Engineer: The target is the FliG C-terminal domain protein from Leptospira: MSQEEDEELTLKSFEELSFFDNLALHYLCNETPPQTLALAFMVGDKKVCGSMLGVLEPKRRAFVHDLMTKQQDMPIEKKHAAAQGLLIIAEGLITRKLIRKQGKFYFGTERQ

The starting binder is an antibody Fv with a heavy and a light chain: VH: QITLKESGPTLVKPTQTLTLTCTVSGFLSSKRAYHWIRQPPGKALEWLGVIELLLDNTYNAAFMSRLTITKDNSKNQVVLTMNNMDPVDTATYYCARSFLALRFFDYWGQGTLVTVSS VL: DIQMTQSPSSLSASVGDRVTITCKASQDNYDKLAWYQQKPGKAPKLLIYDASYLQTGVPDRFSGSGYGTDFTFTISSLQPEDIATYFCQQYDSTPPTFGQGTKLEIK

A model of the two together, with the target as the first chain:
């Protein structure tokens, strides 16, 4: 019995993150808890995950790698929930205008 | 639009347990997080904790030993339980909503006064 | 915990005046700062998030700026309905913490 009024995501699949520029991925990675990133990367598209790891600062990237190893045995349901959570966080960044959609591509907003 | 409403107001004696219920209009969204925040008279707001779908509950370390947040999706309710109340806990208590995994608040309840007095 | 210090603690201004409130964080917040308006007996209302982004439905006379530790909130032309207390709040680290507030009055 779900109480959520609208569960549908603006982003329909993990693969849509392949249309995010590096600044957009940077914002997404920085806003997402590292435990969530680690779980999502175990079930997400490998090329997208590689790009997201590439935009992390080295210290945070190392921490995420360590979590991936330690969380390897987590239930598959939790890994998929984390991947969905990543898309929900990305939707929040779009709503807050830190990421802007132009056509099928998504661009991070330059900030000062 | 979306509304949040806290139960109360409540008078509690020292050492007793406070229970507050926040009722959310529509549904408890899995795309959102729900928080409890309080404001002692004449003082700054203090964040207490959050419940959300994605992460385990997070509580302010200053209160976590006596603080529990739960939810009832069938009733659209978020519940605060706070043990061992003390007069310094007298405040207006708010429930509030944020984006998932974030800690700024786009919707607030009207607040409810909790008075802790002998 | 990150301490948020607001200046001034209170302020009196005339309708039409430009009002500026500052907020200083005890450590780097990046742009993870929100501003709220709270009228007497009411809950806070979100005005600005991510230091400079205006919440939907908020008049454009409200603005914010800053990055790191120093943040500024501005009302470009004060209106009678702007009588309230204004708070900053950081959400870079847990727990999120709030400034003590600036009470704004119309003279």
């Amino acid at each position: 019995m779900s109480q959520e009024e609208d569960e549908e995501l603006t982003l329909k699949s993990f693969e849509e993150l392949s249309f995010f520029d590096n600044l957009a991925l940077h914002y997404l990675c920085n806003e997402t808890p590292p435990q969530t990133l680690a779980l999502a990367f175990m079930v997400g598209d490998k090329k997208v995950c590689g790009s997201m790891l590439g935009v992390l600062e080295p210290k945070r990237r190392a921490f995420v790698h360590d979590l991936m190893t330690k969380q390897q045995d987590m239930p598959i349901e939790k890994k998929h929930a984390a991947a969905q959570g990543l898309l929900i966080i990305a939707e929040g960044l779009i709503t807050r205008k830190l990421i802007r959609k132009q056509g099928k591509f998504y661009f991070g907003t330059e900030r000062q | 639009q979306i509304t949040l409403k806290e139960s109360g107001p409540t008078l509690v004696k020292p050492t007793q347990t406070l229970t507050l219920t926040c009722t959310v209009s529509g549904f408890l969204s899995s795309k959102r997080a729900y928080h409890w925040i309080r404001q002692p008279p004449g003082k700054a707001l203090e964040w207490l904790g959050v419940i959300e779908l994605l992460l385990d509950n997070t509580y302010n370390a200053a209160f976590m030993s006596r603080l529990t947040i739960t939810k009832d999706n069938s009733k659209n309710q978020v519940v605060l339980t706070m043990n061992n109340m003390d007069p310094v806990d007298t405040a207006t208590y708010y429930c509030a909503r944020s984006f998932l995994a974030l800690r700024f608040f786009d919707y607030w309840g009207q607040g409810t006064l909790v008075t802790v007095s002998s | 915990d990150i301490q948020m210090t607001q200046s001034p603690s209170s302020l009196s201004a005339s309708v039409g005046d430009r009002v500026t409130i500052t907020c200083k964080a005890s450590q780097d917040n990046y742009d993870k700062l929100a501003w709220y308006q709270q009228k007497p007996g009411k809950a806070p209302k979100l005005l600005i998030y991510d230091a400079s982004y205006l919440q939907t439905g908020v008049p454009d006379r409200f603005s914010g700026s800053g990055y790191g530790t120093d943040f500024t909130f501005t009302i470009s032309s004060l209106q009678p309905e702007d009588i309230a207390t204004y708070f900053c709040q950081q959400y870079d680290s847990t727990p999120p913490t709030f400034g003590q507030g600036t009470k704004l009055e119309i003279k």

Where do they meet?

Analyst: The structures and outcomes here are all computed predictions, with no experimental check behind them. Numbering runs sequentially along each chain. The heavy loops lie against a helical surface that includes target G85, I88 and G92, and they reach the acidic stretch near the target's N-terminus. The light chain sits by target L98 and R111, and both chains touch target R96.

Engineer: Take that as the parent sequence, and suppose someone swaps in light Y53W. Is that an upgrade for binding?

Analyst: No, the prediction is more of a wash. In CDR-L2, tyrosine and tryptophan both rest against target L98 and R111. The pose shifts, and heavy S30 and F104 lose contacts, while light K32 moves away from the like charge of target R96. The larger ring finds no new partner, and the tyrosine stays.

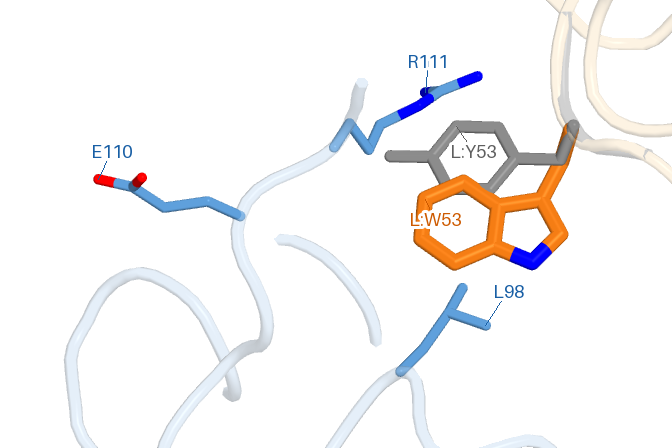
Light Y53W by target L98 and R111, with the old binder laid onto the new pose, the old side chain gray, the new one orange and target residues blue. In every panel, a dashed line is a polar contact in that particular model; the description keeps to bonds found in a majority of the models.

Engineer: Is binding lost with heavy F99D?

Analyst: Yes, predicted binding declines sharply. This CDR-H3 phenylalanine lies against target G92, T95 and R96, whereas the aspartate mutant cannot be placed on the target with confidence. A short, charged side chain is probably a poor substitute for a ring covering a helix surface.

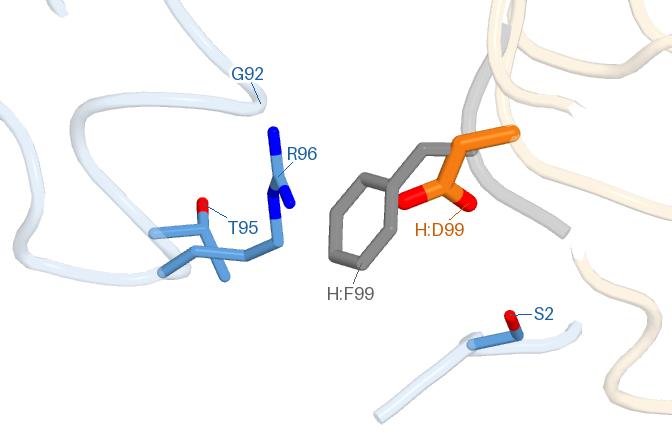
Heavy F99D with target G92, T95 and R96.

Engineer: Is binding to the target enhanced by the light D31Y mutant?

Analyst: Yes, it is predicted to be greatly enhanced. The CDR-L1 aspartate forms a salt bridge with target R111. Tyrosine still touches that arginine, but also lies against target Y27 and L98 and hydrogen-bonds to target E31. A ring tipped with a hydroxyl seems to suit this partly nonpolar, partly acidic patch. The pose shifts too, bringing light Y30 to target H26 and N30, while heavy S30 and light Y49 lose hydrogen bonds. This mutant becomes the parent sequence.

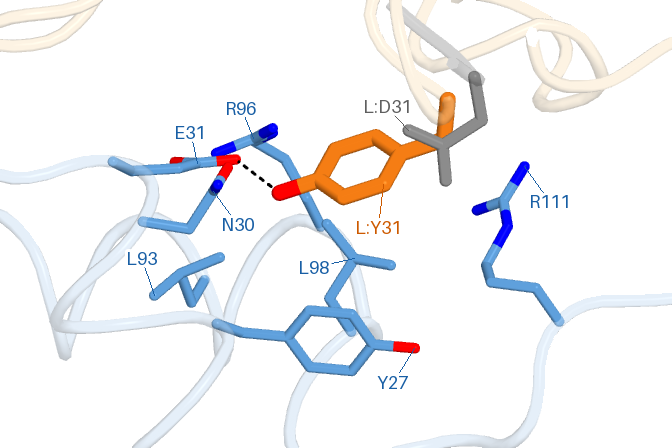
Light D31Y among target Y27, E31, L98 and R111.

Engineer: Suppose the replacement is heavy S30P. Is that an upgrade?

Analyst: Yes, a predicted upgrade, and it joins the parent sequence. Serine and proline both only graze target I88, and heavy F104 and light Y30 lose contacts, so the contacts don't explain the gain. Proline restricts the backbone and may hold CDR-H1 in a useful shape.

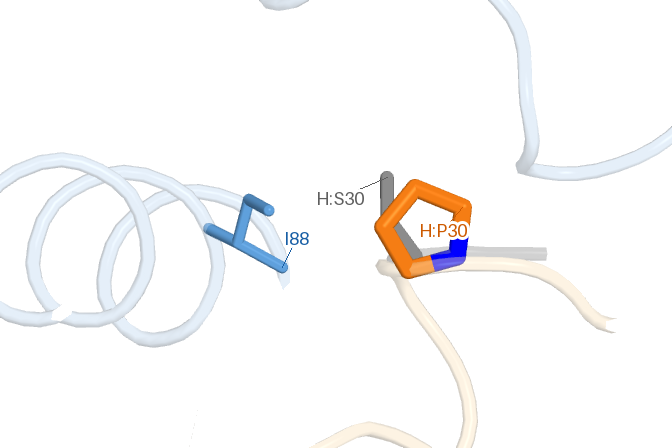
Heavy S30P beside target I88.

Engineer: Does heavy R32N cost any binding?

Analyst: Yes, modelled binding falls steeply. In the parent sequence, this CDR-H1 arginine forms a salt bridge with target E4 and leans on target E5. With asparagine, no reliable arrangement of the complex emerges. The acidic stretch probably needs the arginine's reach and positive charge.

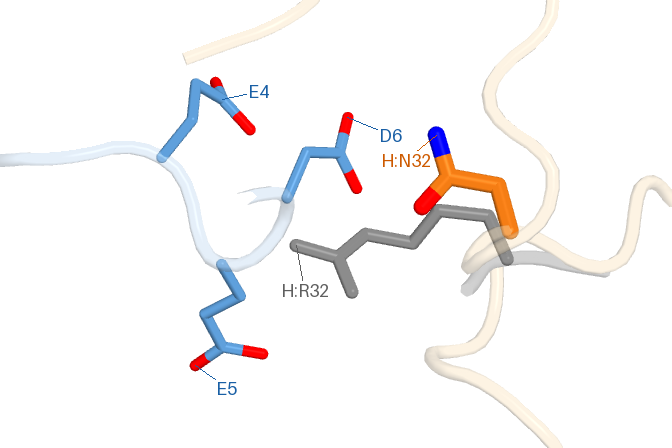
Heavy R32N, laid onto the parent sequence's pose, near target E4, E5 and D6.

Engineer: Is binding enhanced by heavy R97N?

Analyst: No, it is predicted to be greatly diminished. This arginine at the base of CDR-H3 also pairs with target E4, and the mutant's position on the target is again uncertain. Losing the charge pair is a plausible cause, though the arginine may also support the loop's shape.

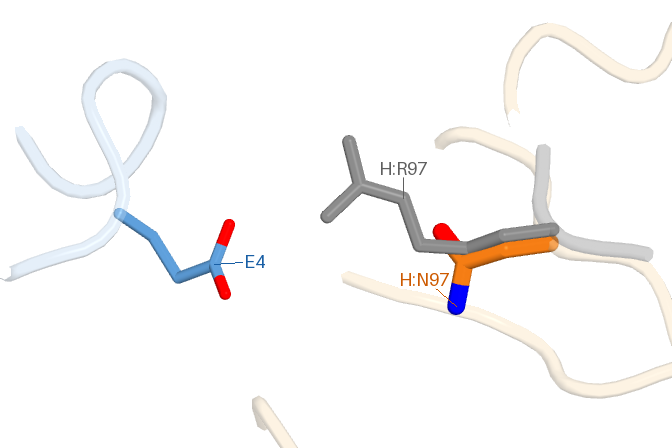
Heavy R97N with target E4.

Engineer: Would swapping in heavy L100I be an upgrade?

Analyst: No, it is computed to be about even. The CDR-H3 leucine touches target G85 and I88, while isoleucine touches target I88 and I89, with minor contact changes elsewhere. Either aliphatic shape appears able to cover this part of the helix. Leucine stays.

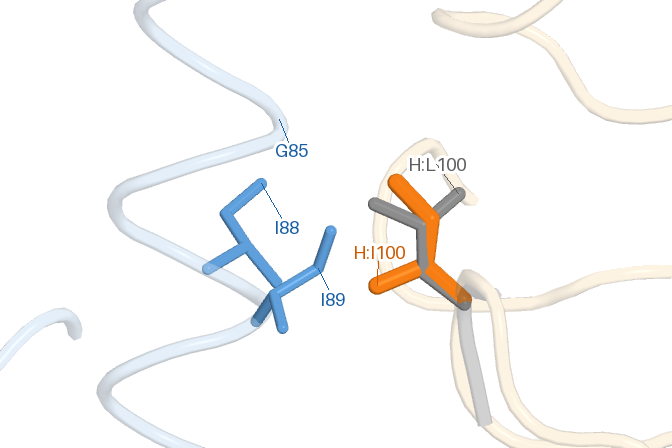
Heavy L100I against target G85, I88 and I89.

Engineer: Is binding lost with heavy K31R?

Analyst: No, it's predicted to be preserved. The CDR-H1 lysine contacts target D6 and I88 and hydrogen-bonds to the backbone of target E7. Arginine keeps only the contact with target I88, which suggests the others are dispensable when a long, positive side chain remains. Lysine is retained.

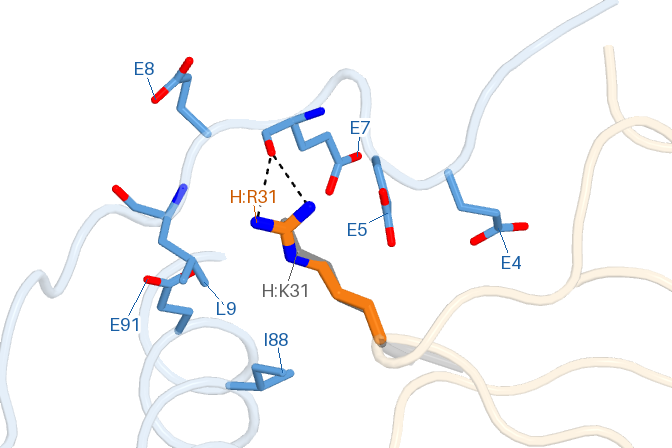
Heavy K31R near target E7, I88 and E91.

Engineer: Does the heavy L102P mutant enhance binding?

Analyst: No, expected binding is diminished. Leucine in CDR-H3 rests on target R96, and proline keeps that contact and adds target E31. But despite some gains elsewhere, heavy F99 comes off target I88 and G92, and heavy L100 leaves target G85. Proline may bend the loop enough to loosen its neighbors' hold on the helix.

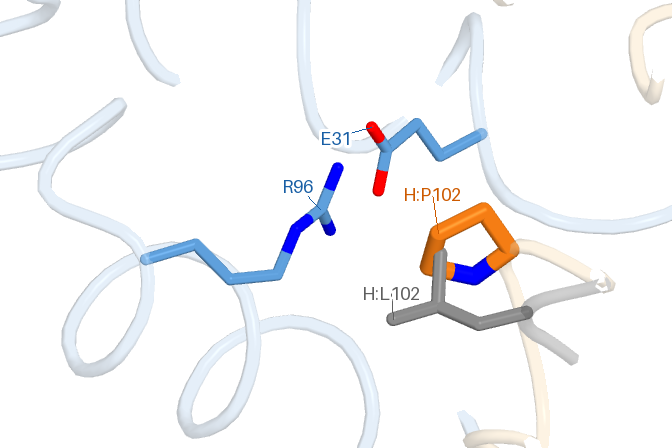
Heavy L102P with target E31 and R96.

Engineer: Suppose someone puts in heavy F27Y. Is that a step up?

Analyst: No, more of a wash in the prediction. The CDR-H1 phenylalanine lies against target D6, which tyrosine only brushes. The added hydroxyl gains no hydrogen bond to the target, and the parent sequence is unchanged.

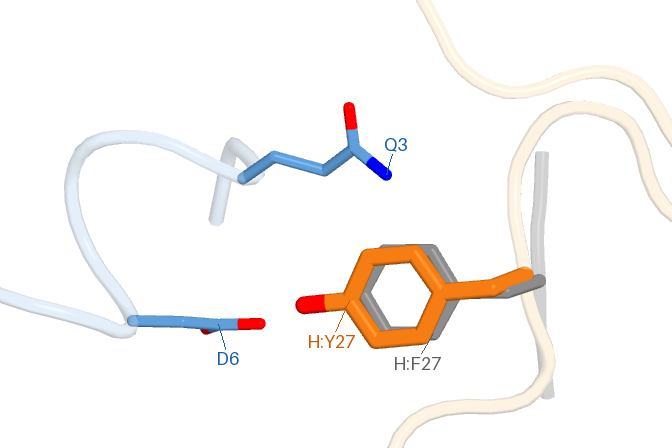
Heavy F27Y near target Q3 and D6.

Engineer: Does binding suffer with light Y30H?

Analyst: No, modelled binding holds. This CDR-L1 tyrosine makes only glancing contact with target N30 in the parent sequence, and histidine has no consistent partner. Nearby, light Y31 gains contact with target R111 and light K32 loses a hydrogen bond to the backbone of target N30. Little seems to depend on this ring, and tyrosine stays.

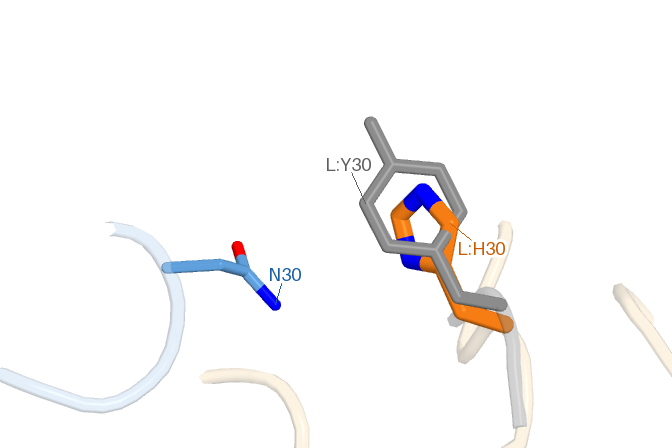
Light Y30H beside target N30.

Engineer: Is binding enhanced by light Y31K?

Analyst: No, the prediction is far weaker binding. Tyrosine lies against target Y27 and L98 and hydrogen-bonds to target E31, whereas lysine settles on nothing. Light D50 and Y67 also lose hold of target R111. With aspartate and lysine both much poorer here, the ring's fit seems to matter more than a charge of either sign.

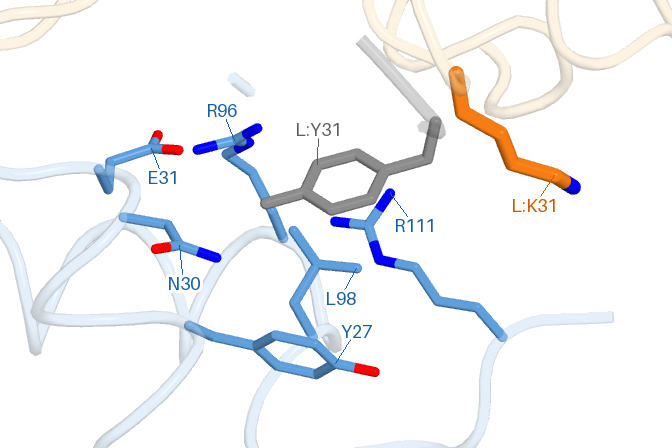
Light Y31K among target Y27, E31, L98 and R111.

Engineer: Would heavy S29H be an upgrade?

Analyst: No, it is predicted to make little difference. Neither side chain at this CDR-H1 position keeps in touch with the target. Heavy K31 gains a salt bridge to target E91 without evident benefit, so serine remains.

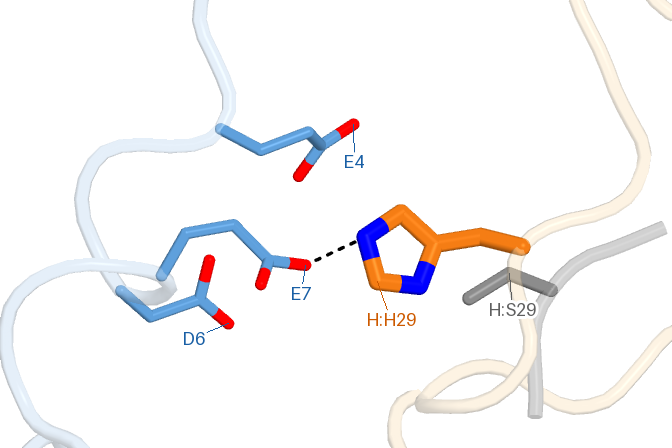
Heavy S29H with target E4, D6 and E7.

Engineer: Is binding lost with light D50Y?

Analyst: Yes, computed binding declines. The CDR-L2 aspartate forms a salt bridge with target R96. Tyrosine keeps the backbone hydrogen bond to target R111 and lies against target L98 and R111, but gives up the bridge. Heavy L102 also leaves target R96, and light Y67 leaves target R111. The new packing apparently cannot repay those losses.

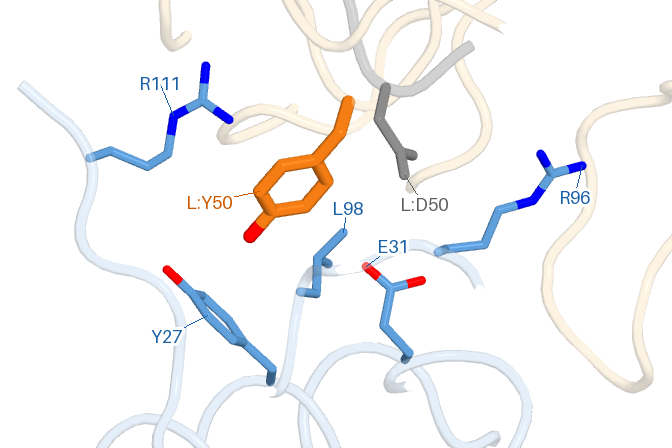
Light D50Y near target R96, L98 and R111.

Engineer: Does the heavy D56Q replacement enhance binding?

Analyst: No, predicted binding is essentially unaltered. The CDR-H2 aspartate pairs with target K78, while glutamine merely skims target M74. This salt bridge may be worth little because water competes well for exposed charges. The replacement is not carried forward.

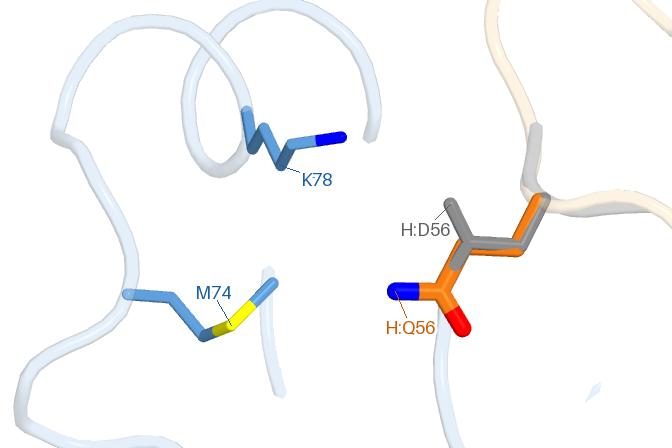
Heavy D56Q with target M74 and K78.

Engineer: Suppose light Y53I goes in. Is that an upgrade?

Analyst: No, a modelled wash. In the current parent sequence, tyrosine only grazes target R96, K97 and R111, and isoleucine grazes just the last of these. Heavy R32 and F104 gain contacts near the target's N-terminus. Together with the tryptophan mutant, this suggests a tolerant position, and tyrosine is kept.

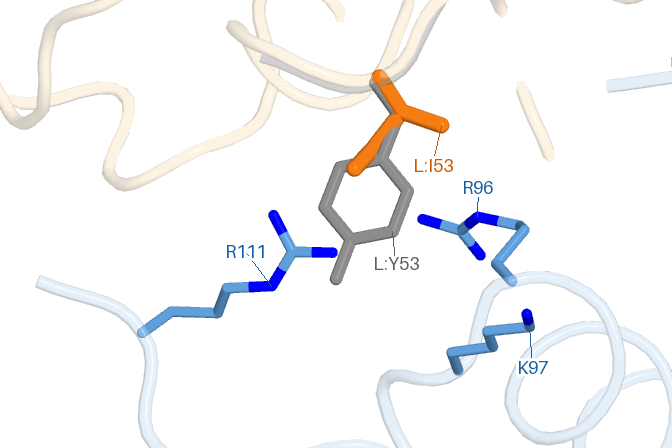
Light Y53I beside target R96, K97 and R111.

Engineer: Does binding drop with light S52Y?

Analyst: No, it's expected to be preserved. Serine and tyrosine at this CDR-L2 position both make only faint contact with target R111. There seems to be room for a ring but little for it to grip, so serine stays.

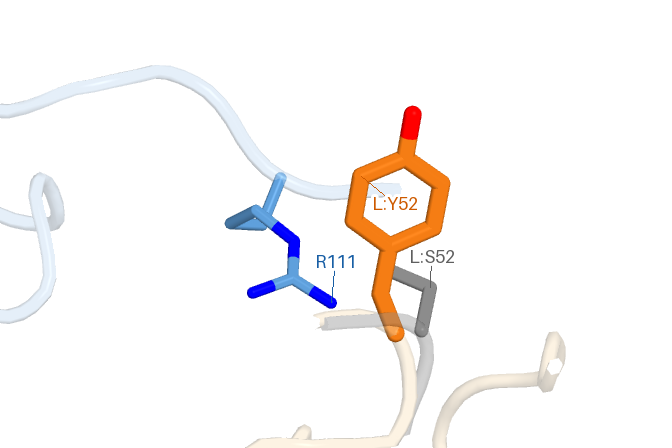
Light S52Y next to target R111.

Engineer: Is binding to the target enhanced by the heavy F99W mutant?

Analyst: Yes, predicted binding is enhanced, and the replacement is kept. Phenylalanine covers target I88 and G92 in the parent sequence. Tryptophan keeps both, extends to target E91 and hydrogen-bonds to the backbone of target I88, while heavy F104 returns to target R96. The indole offers a broader face and an NH donor, which probably explains the gain and fits the poor showing of aspartate here.

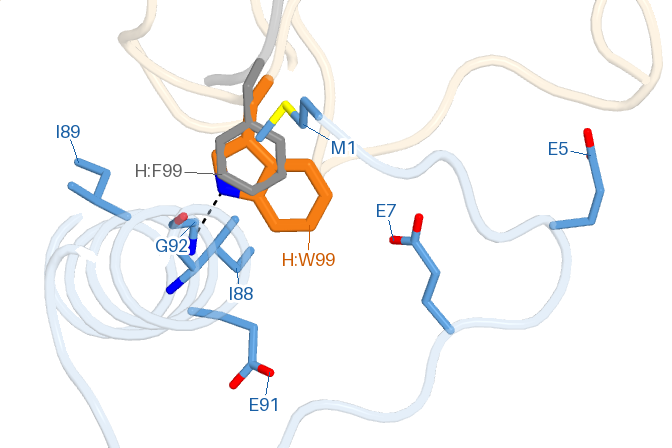
Heavy F99W against target I88, E91 and G92.

Engineer: Which design ranks highest overall?

Analyst: The one carrying light D31Y, heavy S30P and heavy F99W. It is predicted to bind far better than the start, with a confidently modelled interface. Its sequence is: VH: QITLKESGPTLVKPTQTLTLTCTVSGFLSPKRAYHWIRQPPGKALEWLGVIELLLDNTYNAAFMSRLTITKDNSKNQVVLTMNNMDPVDTATYYCARSWLALRFFDYWGQGTLVTVSS VL: DIQMTQSPSSLSASVGDRVTITCKASQDNYYKLAWYQQKPGKAPKLLIYDASYLQTGVPDRFSGSGYGTDFTFTISSLQPEDIATYFCQQYDSTPPTFGQGTKLEIK

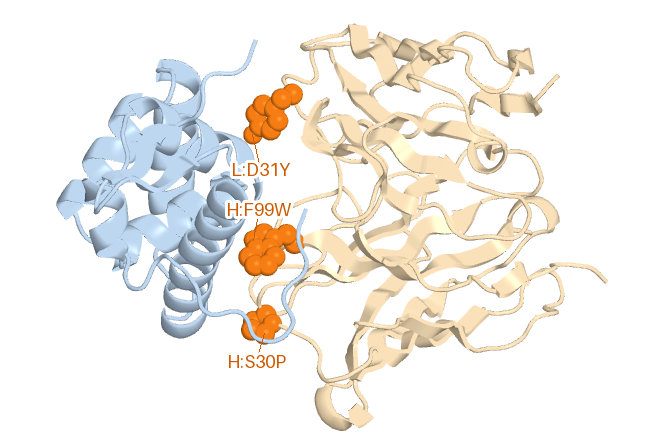
The whole final complex, with the target pale blue, the binder pale orange and the side chains that differ from the start as orange spheres.

Engineer: What does this target want from a binder?

Analyst: The predictions favor aromatic side chains that both pack and hydrogen-bond: tyrosine at light 31, against target Y27, E31 and L98, and tryptophan at heavy 99, over target I88 and G92. They favor arginines at heavy 32 and 97, toward the target's acidic N-terminal stretch, and aspartate at light 50, opposite target R96. Heavy 100 takes either leucine or isoleucine. Proline is favored at heavy 30, perhaps for loop shape, but leucine is preferred to it at heavy 102.

They argue against aspartate or lysine at light 31, aspartate at heavy 99, trading either arginine for a short neutral residue, and giving up the salt bridge to target R96 for more bulk. The replacements at heavy 27, 29, 31 and 56 and at light 30, 52 and 53 leave predicted binding about the same, so a larger ring appears to pay only where the target offers it a surface and a polar partner.